Editing a helical minibinder against a head-tail adaptor protein

The surface that the binder covered on this head-tail adaptor protein was a patch of strands, with an exposed tryptophan and several nonpolar side chains, bordered by loops rich in arginine. The 83-residue minibinder lay against it with its second and third helices.

Target sequence: MSRPRLNRLLVLEEAVRVADGAGGHRLDWQAKGEVWAEVTAGSGSERAGEFVTLASVPFTIVVRAAPVGAARRPRPEQRFREGARIFRILAVAERDREGHYLSCFAREEVVA

Starting binder sequence: DEEKFRKVLKRLRKFLRNQSKYLTKDEIEDIYNEVEDVAYAAAESGDKEKARKSFLNKFKAYVSDKSAIKEYKALLKELLAAQ

The two are predicted to dock like this:
Amino acid sequence: MSRPRLNRLLVLEEAVRVADGAGGHRLDWQAKGEVWAEVTAGSGSERAGEFVTLASVPFTIVVRAAPVGAARRPRPEQRFREGARIFRILAVAERDREGHYLSCFAREEVVA
Amino acid sequence: DEEKFRKVLKRLRKFLRNQSKYLTKDEIEDIYNEVEDVAYAAAESGDKEKARKSFLNKFKAYVSDKSAIKEYKALLKELLAAQ
Repeated sequence: MSRPRLNRLLVLEEAVRVADGAGGHRLDWQAKGEVWAEVTAGSGSERAGEFVTLASVPFTIVVRAAPVGAARRPRPEQRFREGARIFRILAVAERDREGHYLSCFAREEVVA
Repeated sequence: DEEKFRKVLKRLRKFLRNQSKYLTKDEIEDIYNEVEDVAYAAAESGDKEKARKSFLNKFKAYVSDKSAIKEYKALLKELLAAQ
């Protein structure tokens, strides 16, 4: 595996459920830390059930593997923010055998 | 300028290892490896000041000693200029 080009700065966020004052809940997104990443748009893959037209493009977001338990270590159902852009994390896997990097499989949140 | 960049990286790693009062071995390696990866890529992005600020802010979350912060800041500036 070649070394990733960690040239984009993202904010890792985690959802917290909060009361909305009407008997329901809304999500409040809390920053967990900054991470440097390689952001690559994926094409449609053999994951047929996850394909959505132009409104939802898959991304692979590679970061250094922060220690297990660290606030900056990404997990499924968290998201990355880059300015106005939001990338919802669907899955996380080790990229390399040595465990130095994580591949975060994500989708950009856009309107269909 | 690869030789100069690597010499500054070596000094940076040695500096971080001297901060063992504040940083565990794993934290030192995490900080060092991130700096190496990102500094290598920063010349392509053109955003060296953003990288320097990001690295400094992360270090300051562990280390409050003003002398150490000043030395780290100087090493980061030197590293990013060596590309």

At the start, helix 2 formed salt bridges to target R5, R64 and R72, while residues from both helices gathered around target W36. Every structure and outcome here was computed, and none was confirmed by experiment. Each trial made one binder edit to the working design, meaning the best design up to that point.

Trial 1. With V to I at position 38, the binder was predicted to bind worse. Binder V38, on helix 2, had packed against target W36, but the isoleucine variant could not be placed reliably on the target. Isoleucine adds only one carbon, so the space beside the tryptophan may have been tight. V38 stayed.

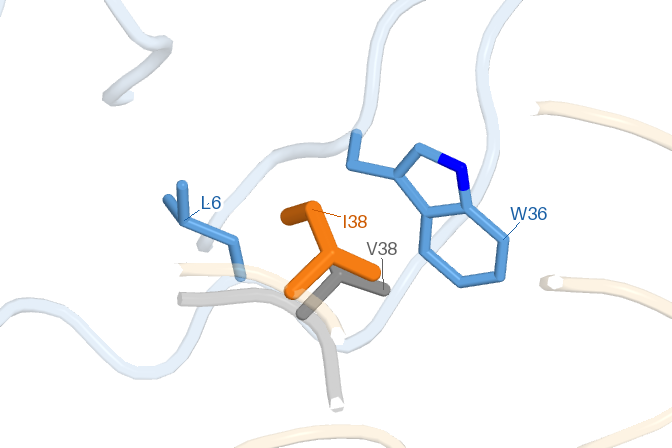
The V to I edit at binder position 38 near target L6 and W36, with the old side chain gray, the new one orange and target residues blue. These views use one predicted model apiece and draw its polar contacts as dashes; the text counts only contacts that most of the models share.

Trial 2. Changing K to H at position 58 increased predicted affinity. The lysine on helix 3 had put a positive charge close to target R72, whereas histidine packed against that arginine and hydrogen-bonded to it. Being mostly neutral, histidine probably replaced a repulsion with a useful contact. Binder D30 also gained packing on target A66 and P67, as did binder D37 on target R64. H58 entered the working design.

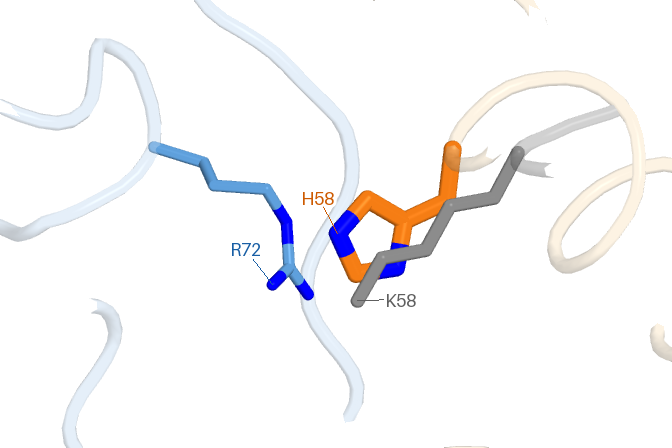
The K to H edit at binder position 58, with target R72.

Trial 3. The edit E to R at position 34 scored far below the working design. Binder E34, on helix 2, had formed a salt bridge with target R72, and the variant had no dependable docked arrangement. Reversing the charge presumably turned attraction into repulsion, so the glutamate was kept.

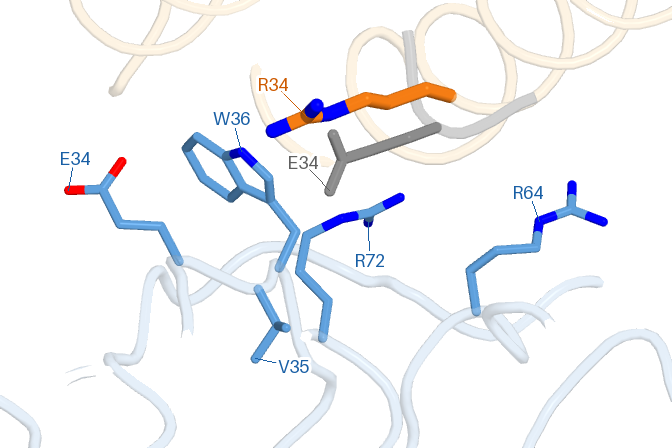
The E to R edit at binder position 34, with target E34, V35, W36, R64 and R72.

Trial 4. Predicted affinity fell sharply with D to R at position 37. This helix 2 aspartate had formed a salt bridge with target R64, hydrogen-bonded to target Y101, and packed against both of them and target L6. With arginine, the binder's placement became uncertain. A long, positive side chain was probably wrong in both size and charge for this site, and D37 remained.

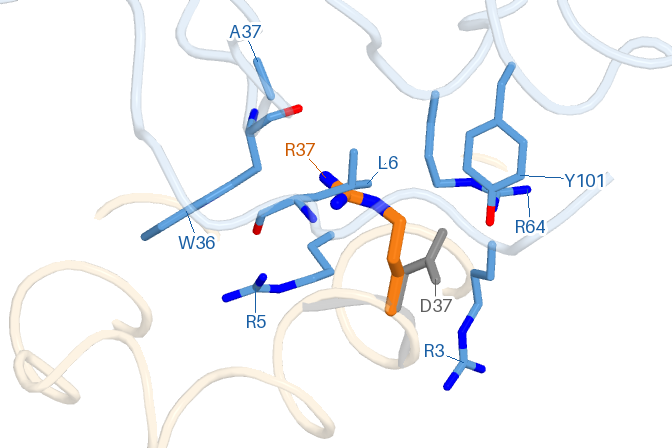
The D to R edit at binder position 37, laid onto the earlier design's pose, with target R3, R5, L6, W36, A37, R64 and Y101.

Trial 5. After V to N at position 38, the binder was predicted to bind much worse. In the working design, V38 touched target L6 as well as W36, while the asparagine variant gave no trustworthy complex. An amide is a poor partner for such nonpolar neighbors. Together with the isoleucine result, this suggested that both shape and hydrophobicity mattered, and valine was retained.

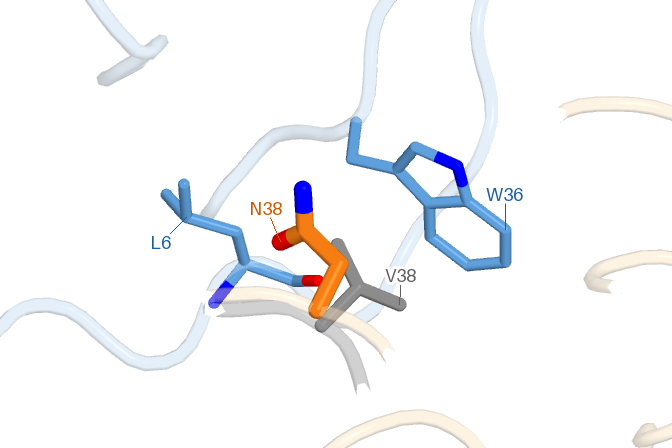
The V to N edit at binder position 38, with target L6 and W36.

Trial 6. Swapping F to Y at position 55 decreased predicted affinity. The phenylalanine on helix 3 had only grazed target W36, and tyrosine made no consistent contact with the target. Binder S54 also lost its hydrogen bond to target E34. The added hydroxyl may have disturbed the seating of helix 3, so F55 stayed.

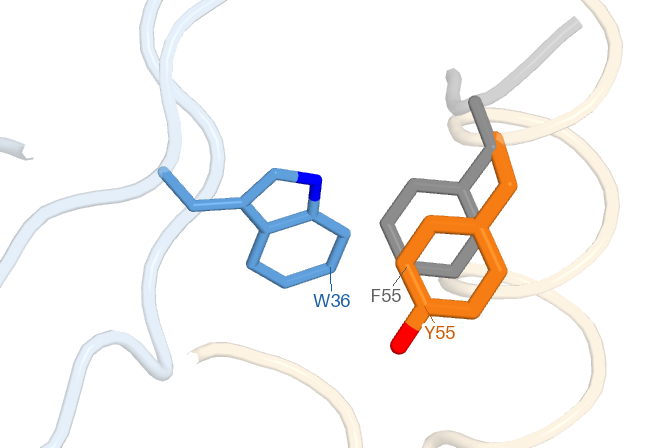
The F to Y edit at binder position 55, with target W36.

Trial 7. A variant with S to V at position 54 scored far below the working design. The serine on helix 3 had packed against target L9 and W36 and hydrogen-bonded to target E34 and W36. With valine, no binding mode could be modelled with confidence. Valine is bulkier and has no hydroxyl, and either difference could have been responsible. S54 was kept.

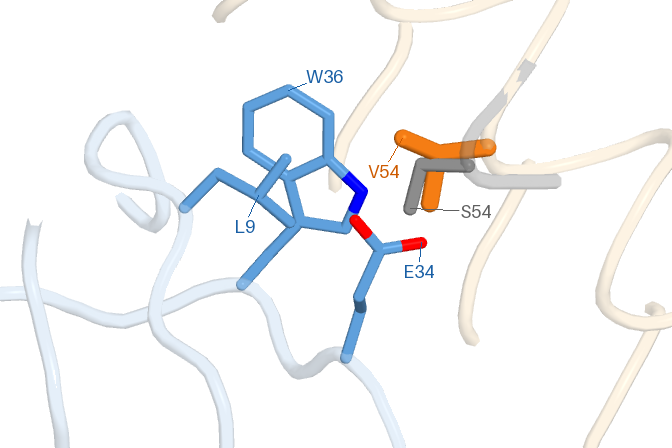
The S to V edit at binder position 54, with target L9, E34 and W36.

Trial 8. The edit F to D at position 55 brought a large decrease in predicted affinity. The light touch on target W36 disappeared, and helix 2 lost packing between binder D30 and target A66, binder D37 and target Y101, and binder V38 and target W36. A new salt bridge from binder E36 to target R3 and packing of binder A41 on target W36 did not compensate. Such scattered changes suggested that F55 supported the arrangement of the helices, and it was left in place.

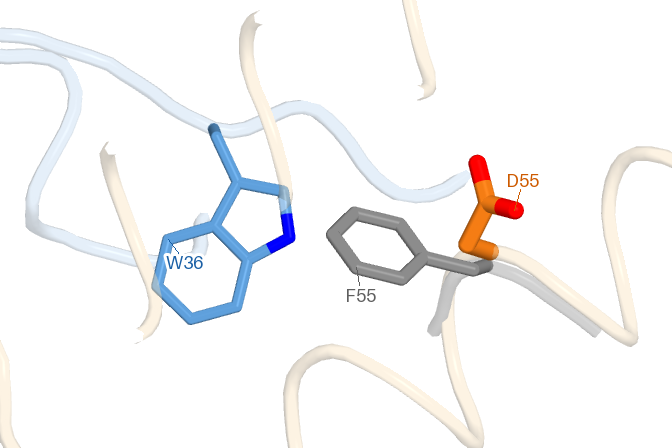
The F to D edit at binder position 55, with target W36.

Trial 9. With E to D at position 34, the binder was predicted to bind far worse. Aspartate kept the salt bridge to target R72, and the only loss was binder D30 packing on target A66. Those contacts did not explain so large a drop, though it appeared that negative charge alone was not enough here. Binder E34 stayed.

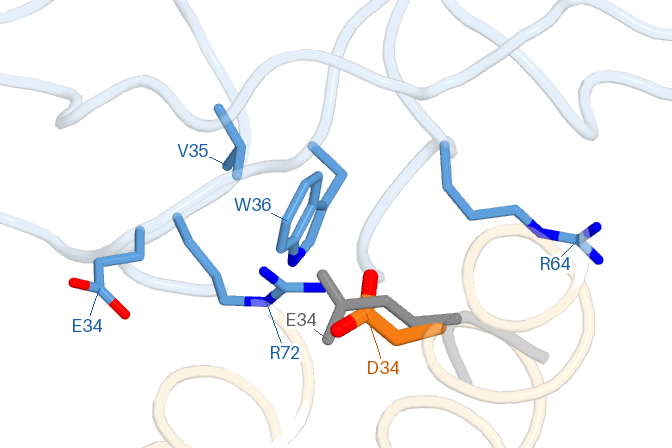
The E to D edit at binder position 34, with target E34, V35, W36, R64 and R72.

Trial 10. Going from H to M at position 58 scored below the working design. Methionine still packed against target R72 but lacked the histidine's hydrogen bond. Elsewhere, binder E34 gained a hydrogen bond to the backbone of target W36, and binder D37 lost packing on target R64. Histidine was retained, and its advantage over both lysine and methionine probably lay in accepting a hydrogen bond from the arginine.

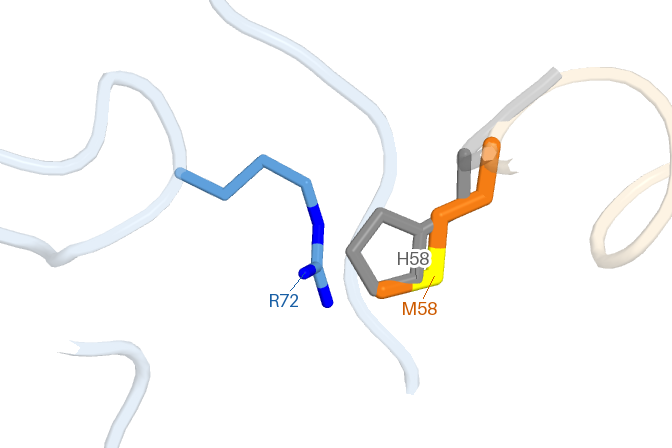
The H to M edit at binder position 58, with target R72.

Trial 11. Predicted affinity was essentially unchanged by K to E at position 50. The lysine on helix 3 had packed against target L9 and W36, while glutamate touched only L9. Neither the charge nor this particular tryptophan contact seemed to matter much. The working design kept K50.

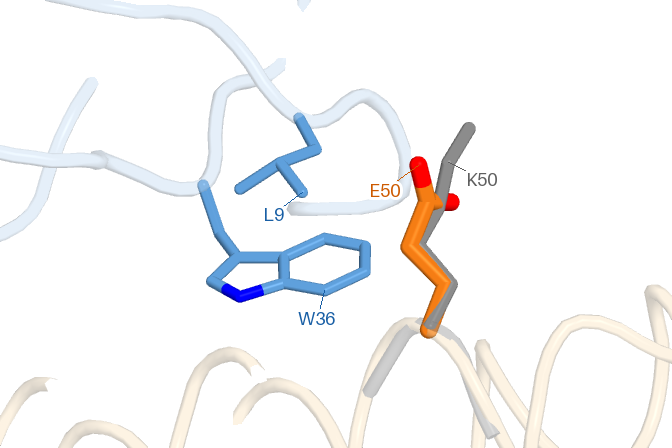
The K to E edit at binder position 50, with target L9 and W36.

Trial 12. The edit A to V at position 41 scored above the working design. Although this helix 2 alanine had touched the target at the start, it no longer did so consistently. Valine reached target R5 and N7 and packed against both, its extra methyl groups probably filling a small gap. V41 was carried forward.

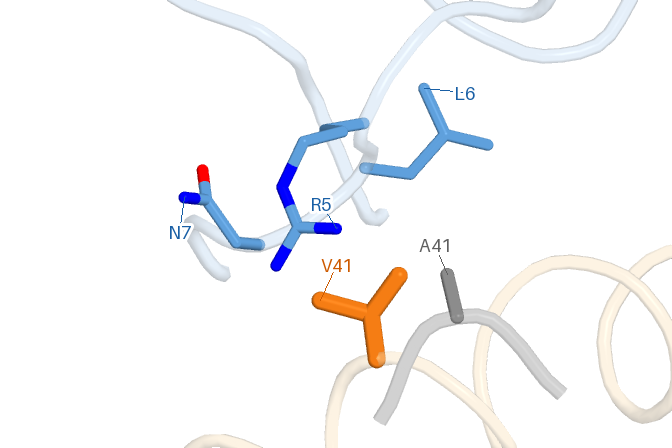
The A to V edit at binder position 41, with target R5, L6 and N7.

Trial 13. Tried again with V41 present, E to D at position 34 decreased predicted affinity. Glutamate had by now been packing on target W36 as well as pairing with target R72, and aspartate kept only the salt bridge. Binder V41 also lost its contact with target R5. Both aspartate trials pointed to a need for the longer reach of glutamate, which stayed.

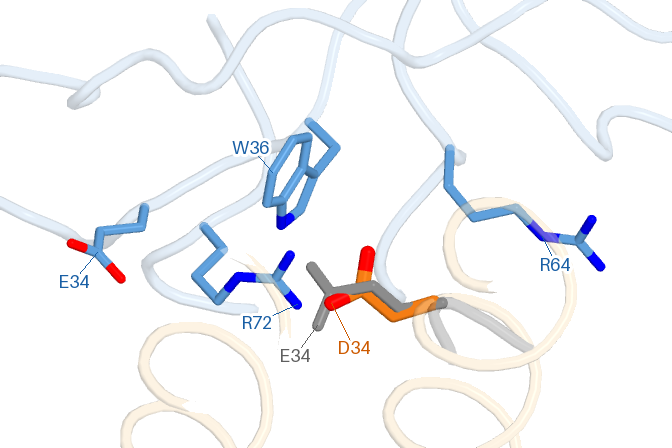
The E to D edit at binder position 34, with target E34, W36, R64 and R72.

Trial 14. The variant with V to L at position 38 was predicted to bind much worse. Leucine touched target L6 and W36 just as valine had, but binder E34 lost its packing on W36 and binder D37 lost its packing on L6. The larger side chain may have propped helix 2 away from the surface. V38 remained, as all three replacements were consistent with a snug, nonpolar site.

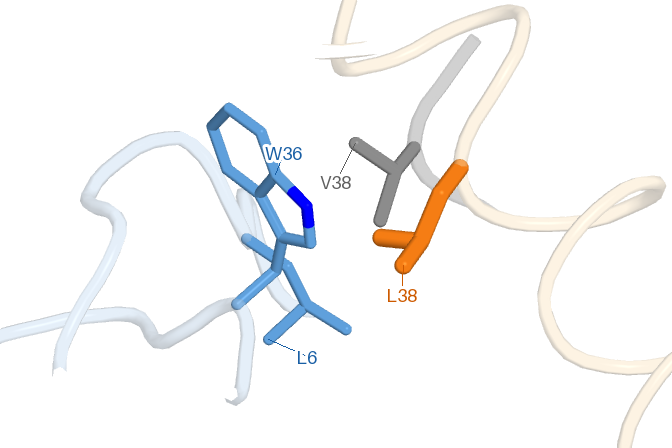
The V to L edit at binder position 38, with target L6 and W36.

Trial 15. Predicted affinity increased with D to Y at position 30. The helix 2 aspartate had packed on target A66 and P67 and formed a salt bridge with R72, whereas tyrosine lay against target R64, A65, A66, P67 and R72. Binder E34 gained a hydrogen bond to the backbone of target W36, while binder Y40 and F55 gained packing on target R3 and W36, respectively. Binder D37 lost packing on target R64, binder V38 lost it on target L6, and neither position 30 nor position 34 still formed a salt bridge with R72. Broad aromatic coverage of the loop apparently outweighed those losses, and Y30 joined the working design.

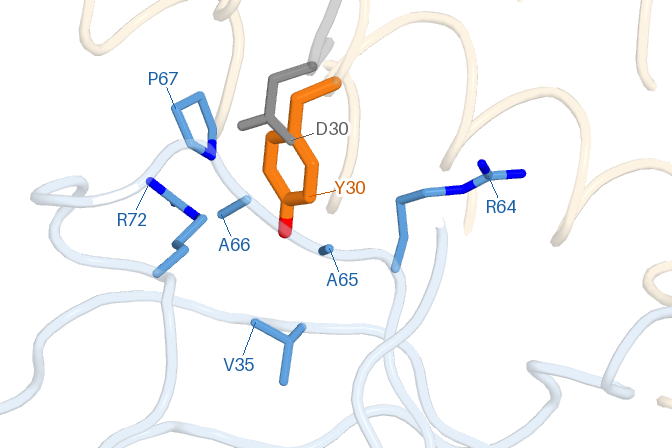
The D to Y edit at binder position 30, with target V35, R64, A65, A66, P67 and R72.

Trial 16. With F to V at position 55, the variant scored below the working design. Phenylalanine now packed properly on target W36, while valine made no lasting target contact. Binder V41 picked up contact with W36, but binder E34 lost its packing and backbone hydrogen bond there, and binder D37 lost its hydrogen bond to target Y101. As with tyrosine and aspartate, the effects spread beyond the edited site, again suggesting a supporting role for F55, which was kept.

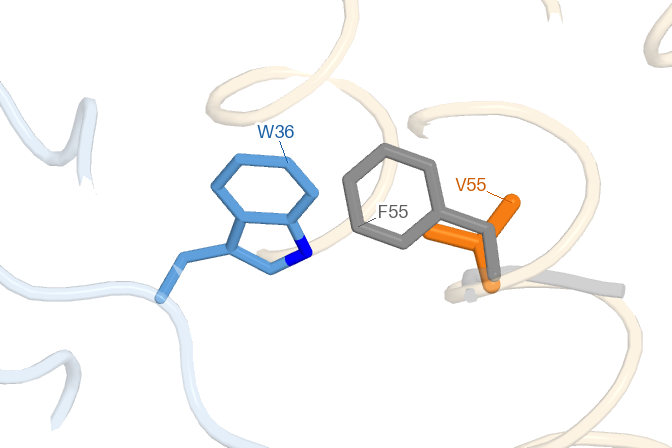
The F to V edit at binder position 55, with target W36.

Trial 17. The edit E to Q at position 27 scored about level with the working design. Both side chains merely brushed target P67 from helix 2, so the charge probably counted for little at this edge of the interface. E27 stayed.

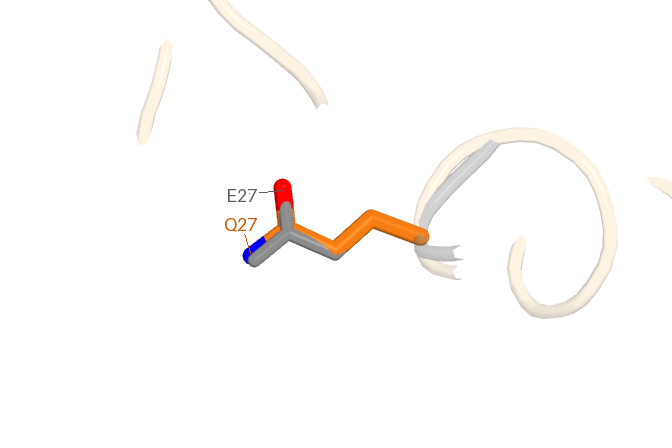
The E to Q edit at binder position 27, with no target residue near enough to be drawn.

The best design overall came from trial 15 and carried K to H at position 58, A to V at position 41 and D to Y at position 30. It was predicted to bind far better than the starting design, with a confidently modelled interface.

Final binder sequence: DEEKFRKVLKRLRKFLRNQSKYLTKDEIEYIYNEVEDVAYVAAESGDKEKARKSFLNHFKAYVSDKSAIKEYKALLKELLAAQ

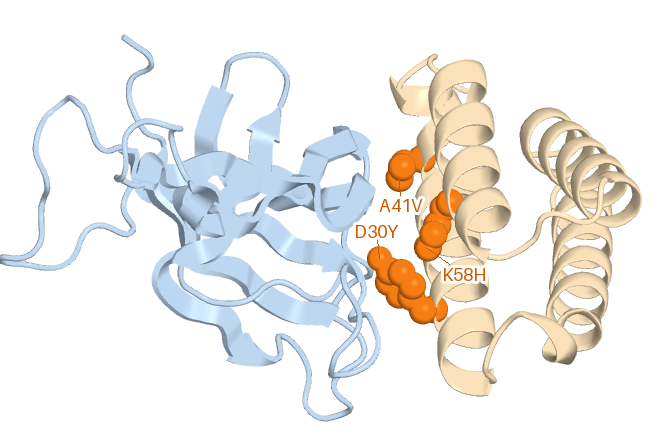
The whole final complex, with the target pale blue, the binder pale orange and the side chains that differ from the start as orange spheres.

For this target, the predictions favored a close fit around its W36: a small nonpolar valine at binder position 38, a serine able to hydrogen-bond at 54, and phenylalanine at 55. They also favored a full-length glutamate at binder position 34, reaching the W36 backbone, and aspartate at 37, engaging target R3, R64 and Y101. Toward the loops, the preferred binder residues were an aromatic tyrosine at 30 across target R64 to P67, a hydrogen-bonding histidine at 58 beside target R72, and valine at 41 against target R5 and N7. Binder positions 27 and 50 tolerated the charge changes tried. The predictions argued against positive charge at 34, 37 or 58, a shorter acid at 34, extra bulk or polarity at 38, valine at 54, and smaller or more polar side chains at 55.